Engineer: The target is a phage head morphogenesis domain-containing protein from Actinomycetes.

Target sequence: MSYRDTLVQLADDTERQALTIYSRFLAGELSRDETVAYLAAVIARGNAQAVTLADLALASELMVQLGEAVPVTGTVLPSGDTDRLTRAASTVLVVAETSPVPDAIVSRLARSEPLETAAKAYSQGMSESKLVRGWVRQKSANACQLCQWWWRDGRVWPASHPMPTHKGCTCTPKPVVRDDIQQLSYTKRGQSYDQYRAGLDRRAGH

Starting minibinder: NKLKEIIEKNLKYFQKLLDKIDEARVEGDKEKVKKIVKYIKKNPRYKKFQKEVKKESKKIKKERKKA

Analyst: Every structure and binding outcome here is predicted, not measured.

Engineer: Binder Asp22 touches target Gln49 and hydrogen-bonds to Thr52, while binder Arg64 grazes target Gln183. Do tyrosine in place of Asp22 and asparagine in place of Arg64 bring about stronger binding?

Analyst: No, predicted binding weakens sharply, and no reliable pose emerges. A bulky ring may not fit the aspartate's polar site, though either substitution could be responsible.

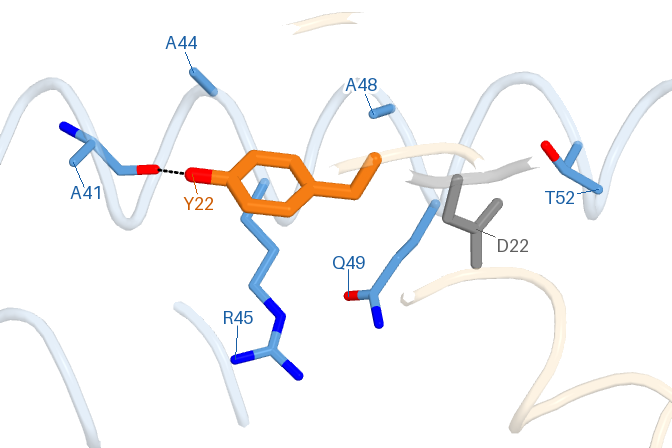
Tyrosine (orange) in place of Asp22 (gray), near target Gln49 and Thr52 (blue). Dashes in these pictures mark polar contacts in a single prediction; some don't hold up in repeat predictions, and the text doesn't count them.

Engineer: Binder Leu18 rests on target Leu56; binder Ile60 has no steady contact. With methionine in place of Leu18 and asparagine in place of Ile60, does the binder hold on differently?

Analyst: Yes, its predicted hold loosens. Met18 still meets target Leu56, and binder Val33 gains target Val76, so the contacts don't explain the decline.

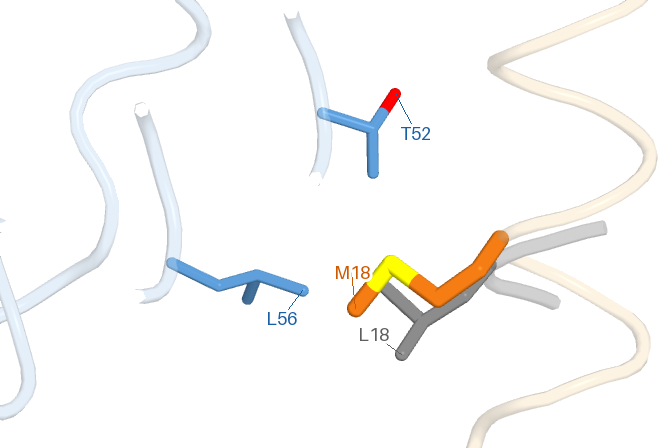
Methionine in place of Leu18, near target Thr52 and Leu56.

Engineer: Binder Gln50 lies against target Ala69; binder Lys61 skims target Leu66, Glu68 and Leu184. With valine in place of Gln50 and aspartate in place of Lys61, is binding more or less avid?

Analyst: Far less avid, by prediction, with no dependable pose. Target Glu68 may repel the aspartate, and both newcomers suit helices poorly.

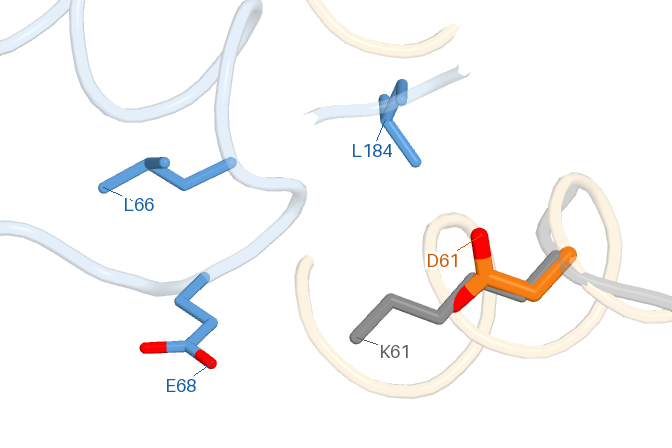
Aspartate in place of Lys61, overlaid on the earlier pose near target Leu66, Glu68 and Leu184.

Engineer: Binder Ile21 brushes target Thr52; binder Glu63 has no lasting contact. Do glutamate in place of Ile21 and tryptophan in place of Glu63 strengthen binding?

Analyst: No, modelled binding weakens greatly, and placement is uncertain. A charge at position 21 might disturb the binder's own hydrophobic packing.

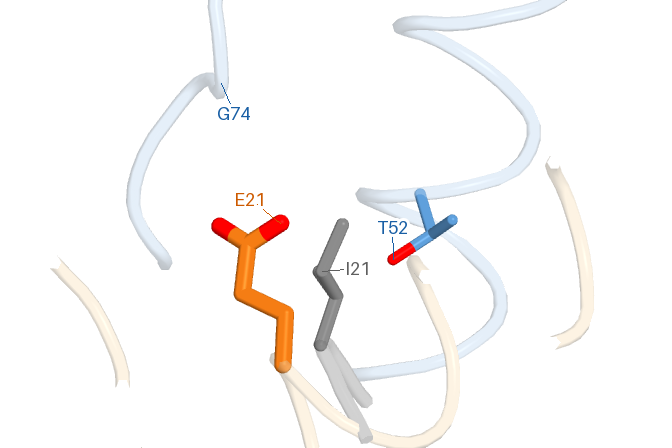
Glutamate in place of Ile21, overlaid on the earlier pose near target Thr52 and Gly74.

Engineer: Binder Leu3 sits against target Val64; binder Val37 grazes target Val72 and Gly74. If we put glutamine in place of Leu3 and leucine in place of Val37, does the hold change?

Analyst: Yes, the expected hold is much weaker, with no clear pose. Polar glutamine may be a poor partner for the target's valine.

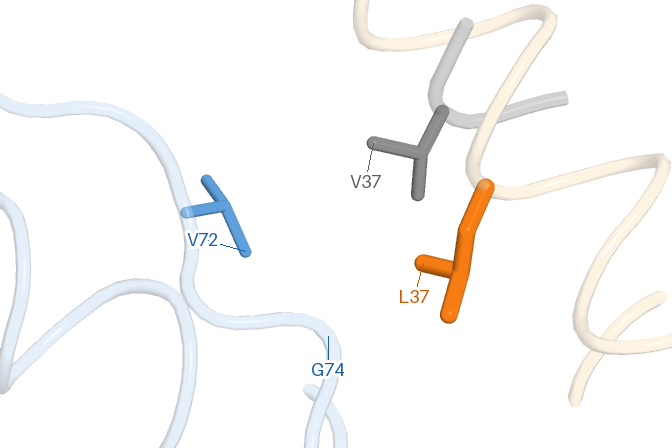
Leucine in place of Val37, near target Val72 and Gly74.

Engineer: Take glutamine in place of Leu3 again, beside target Val64, now with valine in place of Lys30, which lacks a steady contact. More or less avid?

Analyst: Much less avid in the prediction, again without a reliable pose. The shared glutamine is the likely cause, though it never appears alone.

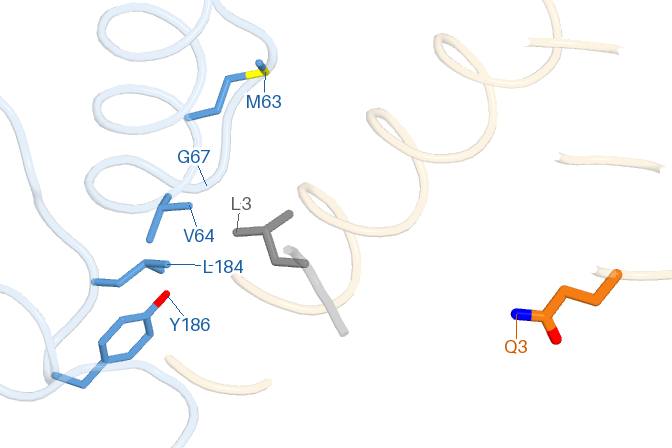
Glutamine in place of Leu3, overlaid on the earlier pose near target Met63 and Val64.

Engineer: Binder Lys16 makes no regular contact, and Val37 only skims target Val72 and Gly74. Do proline in place of Lys16 and isoleucine in place of Val37 bring about stronger binding?

Analyst: Yes, stronger binding is predicted, and this variant becomes the running best. The contacts are unchanged and offer no explanation. Isoleucine may fill space better, or proline, usually a helix breaker, may reshape the first helix.

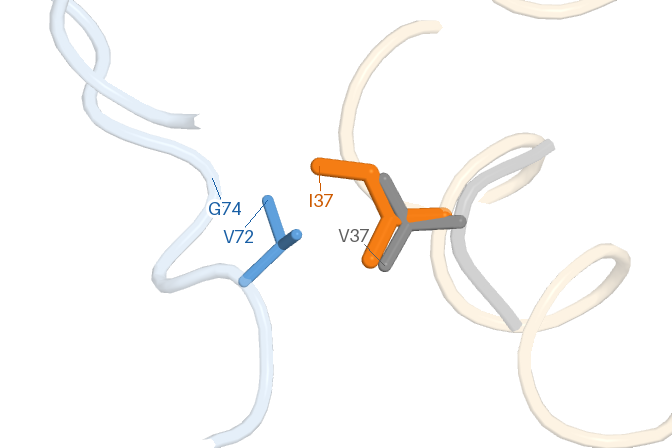
Isoleucine in place of Val37, near target Val72 and Gly74.

Engineer: Binder Arg25 lies on target Ala48 and Val51, hydrogen-bonding to Thr52 and the Thr75 backbone. Binder Asp22 meets target Gln49 and Thr52. With asparagine in place of Asp22 and lysine in place of Arg25, is the hold different?

Analyst: Yes, the computed hold is far weaker, and the pose shifts. Asn22 keeps the bond to target Thr52 and trades Gln49 for Ala48, and binder Ile7 gains target Ser60. Lys25 retains only the bond to target Thr75, probably because one amine cannot replace arginine's broad hydrogen-bonding group.

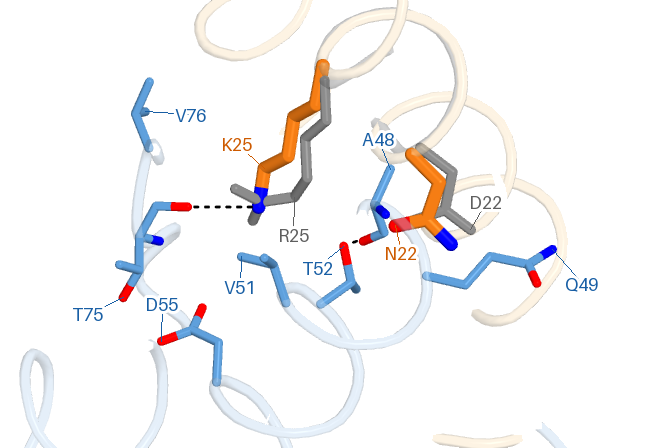
Lysine in place of Arg25 and asparagine in place of Asp22, near target Ala48, Thr52 and Thr75.

Engineer: Binder Ile7 touches target Met63; binder Val53 touches target Glu68 and Ala69. With tyrosine in place of Ile7 and histidine in place of Val53, is binding more or less avid?

Analyst: Far less avid, as modelled, with no settled pose. The larger rings may crowd these sites.

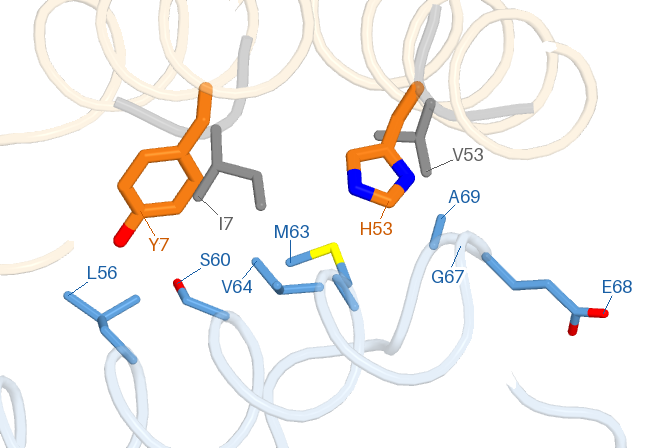
Tyrosine in place of Ile7 and histidine in place of Val53, overlaid on the earlier pose near target Met63 and Glu68.

Engineer: Binder Ile7 and Phe49 both press on target Met63. Do phenylalanine in place of Ile7 and aspartate in place of Phe49 improve on the running best?

Analyst: No, predicted binding drops steeply, leaving the pose uncertain. Trading an aromatic ring for a charge plausibly spoils the hydrophobic cover around that methionine.

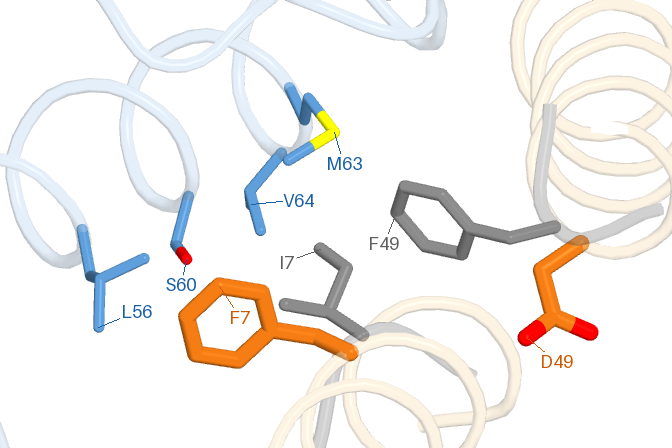
Phenylalanine in place of Ile7 and aspartate in place of Phe49, overlaid on the earlier pose near target Met63.

Engineer: Binder Arg64 now brushes target Ser185 and Tyr186; binder Lys65 has no stable contact. With asparagine in place of Arg64 and alanine in place of Lys65, does the binder hold on differently?

Analyst: Yes, it is predicted to hold on better, and both substitutions carry forward. Asn64 rests on target Thr187, Ala65 grazes target Thr187 and Lys188, and binder Lys61 gains target Leu184. Shorter, neutral side chains may approach this basic stretch more easily. That also casts suspicion on Tyr22 in the first variant.

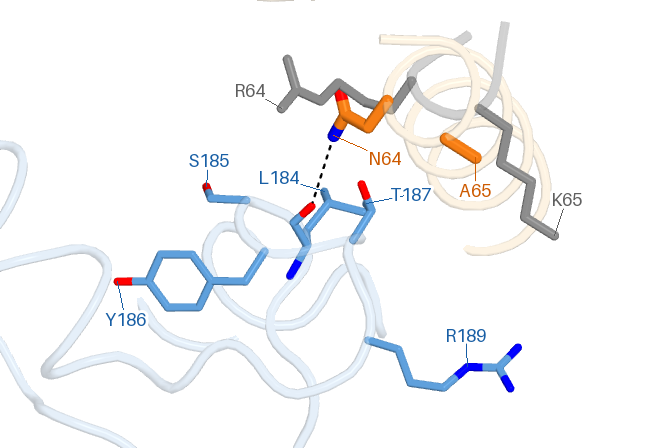
Asparagine in place of Arg64 and alanine in place of Lys65, near target Tyr186 and Thr187.

Engineer: Binder Lys4 leans on target Val64, and binder Val26 on target Arg45. With tyrosine in place of Lys4 and tryptophan in place of Val26, is binding more or less avid?

Analyst: Much less avid, by computation, with no trustworthy pose. Tryptophan may be too large to fit against the target helix.

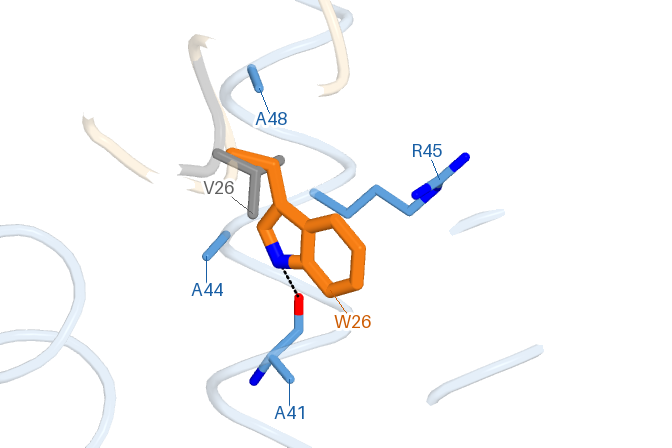
Tryptophan in place of Val26, near target Ala44 and Arg45.

Engineer: Binder Ile7 meets target Met63; binder Ile21 skims target Thr52. Do valine in place of Ile7 and lysine in place of Ile21 strengthen binding?

Analyst: No, expected binding weakens greatly, and placement is unclear. Both charges at position 21 now accompany losses, suggesting it needs a hydrophobic residue, though Val7 may also fall short of the methionine.

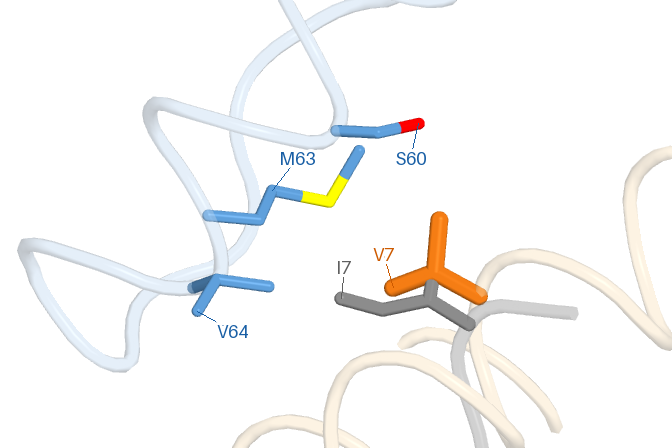
Valine in place of Ile7, near target Met63 and Val64.

Engineer: Binder Leu3 now only grazes target Met63, Val64, Gly67 and Leu184; binder Asn64 touches target Thr187. With arginine in place of Leu3 and lysine in place of Asn64, does the hold change?

Analyst: Yes, the modelled hold is far weaker, without a dependable pose. Arginine may suit those nonpolar neighbors poorly, and lysine returns positive charge to a basic region.

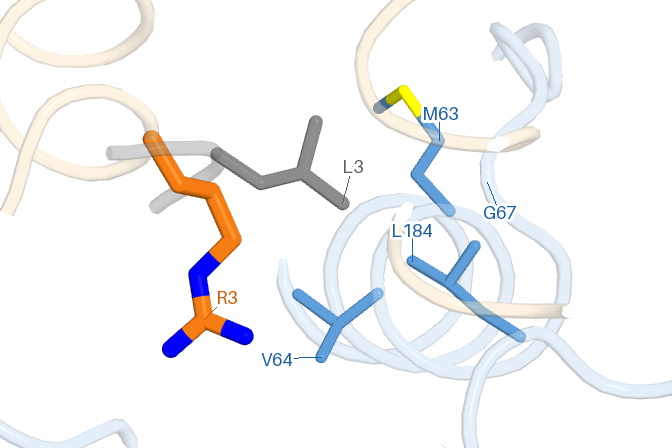
Arginine in place of Leu3, overlaid on the earlier pose near target Val64 and Leu184.

Engineer: Binder Leu3 has those same light contacts, and Ala65 brushes target Thr187 and Lys188. With asparagine in place of Leu3 and histidine in place of Ala65, more or less avid?

Analyst: Far less avid, as predicted. Neither newcomer makes steady contact. Binder Phe49 loses target Met63, and binder Ile60 and Lys61 lose target Leu184. Binder Ile7, Ile37 and Lys41 gain target Ser60, Gly74 and the Val72 backbone, respectively, apparently too little to compensate. Leu3 may help organize the nearby packing.

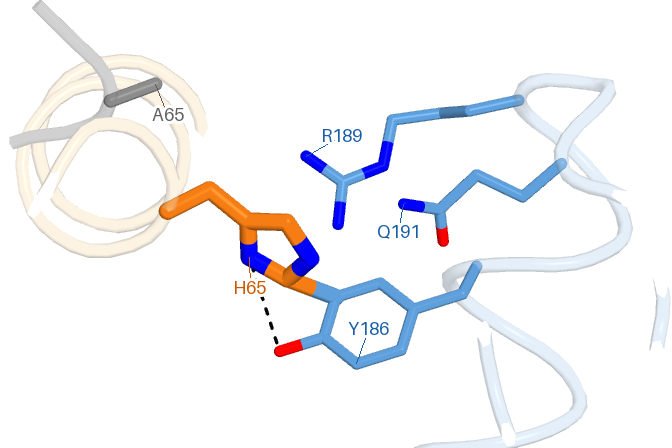
Histidine in place of Ala65, with the old binder overlaid on the new pose near target Tyr186 and Arg189.

Engineer: Binder Lys30 rests on target Val76, and binder Lys41 on target Pro71. Do glutamine in place of Lys30 and histidine in place of Lys41 bring about stronger binding?

Analyst: Yes, stronger binding is computed, making this the running best. Both contacts persist. Gln30 adds a hydrogen bond to target Ser79, while His41 meets target Val72 and bonds to its backbone. Together they probably secure this target loop.

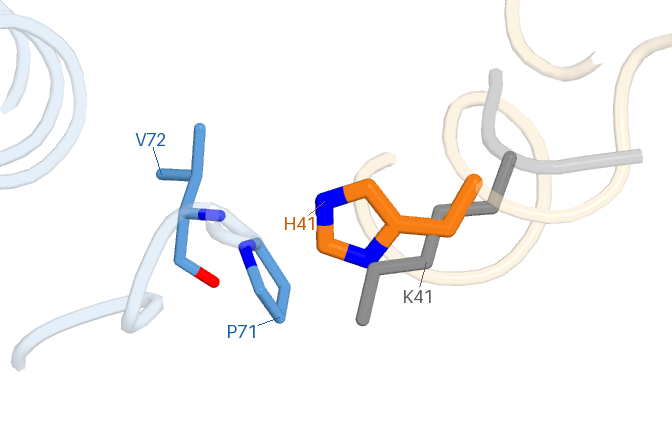
Histidine in place of Lys41, near target Pro71 and Val72.

Engineer: Binder Asp22 still engages target Gln49 and Thr52; binder Ala67 has no steady partner. With arginine in place of Asp22 and valine in place of Ala67, is the hold different?

Analyst: Yes, the predicted hold is much weaker, with no reliable pose. Arginine may be too long here, or be repelled by binder Arg25 and target Arg45.

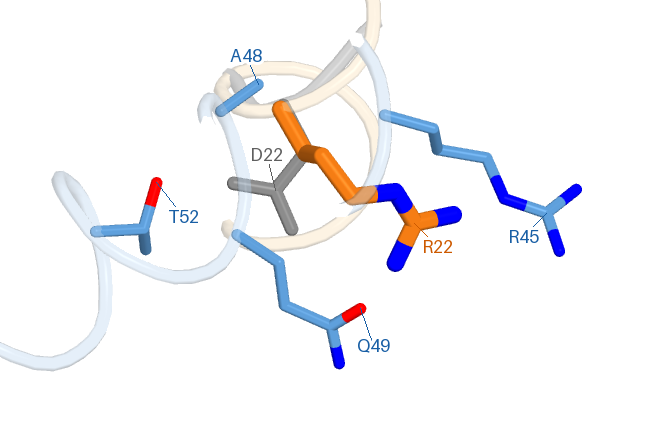
Arginine in place of Asp22, near target Arg45, Gln49 and Thr52.

Engineer: Which design is best overall?

Analyst: The one carrying Pro16, Gln30, Ile37, His41, Asn64 and Ala65. It is predicted to bind far better than the start, with a confidently modelled interface.

Final sequence: NKLKEIIEKNLKYFQPLLDKIDEARVEGDQEKVKKIIKYIHKNPRYKKFQKEVKKESKKIKKENAKA

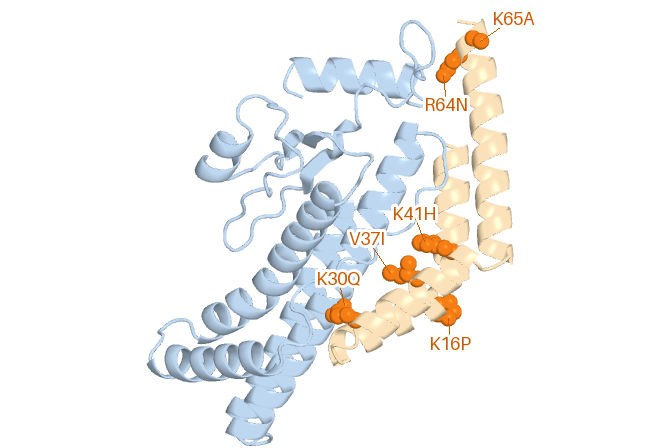
The final complex, with the target pale blue, the binder pale orange and substituted side chains as orange spheres.

Engineer: What does this target want from a binder?

Analyst: The predictions favor hydrophobic cover for the target helix: binder Leu11 and Leu18 on target Leu56, and binder Ile7 and Phe49 on target Met63. They also favor binder Asp22 and Arg25 hydrogen-bonding to target Thr52, with the arginine forming a salt bridge to target Asp55, and compact binder Val26 against target Arg45.

Along the target loop from Gly67 to Ser79, they favor hydrogen bonds from binder Gln30, His41 and Ser57, and packing from Ile37, Gln50 and Val53. Binder Ile60 and Lys61 cover target Leu184, with small, neutral residues preferred at binder positions 64 and 65.

Because substitutions come in pairs, individual effects are inferred. Still, the predictions favor avoiding polar or charged residues at binder positions 3, 21 and 49, bulky rings at 7, 26 and 53, and changes to the Asp22 and Arg25 pair.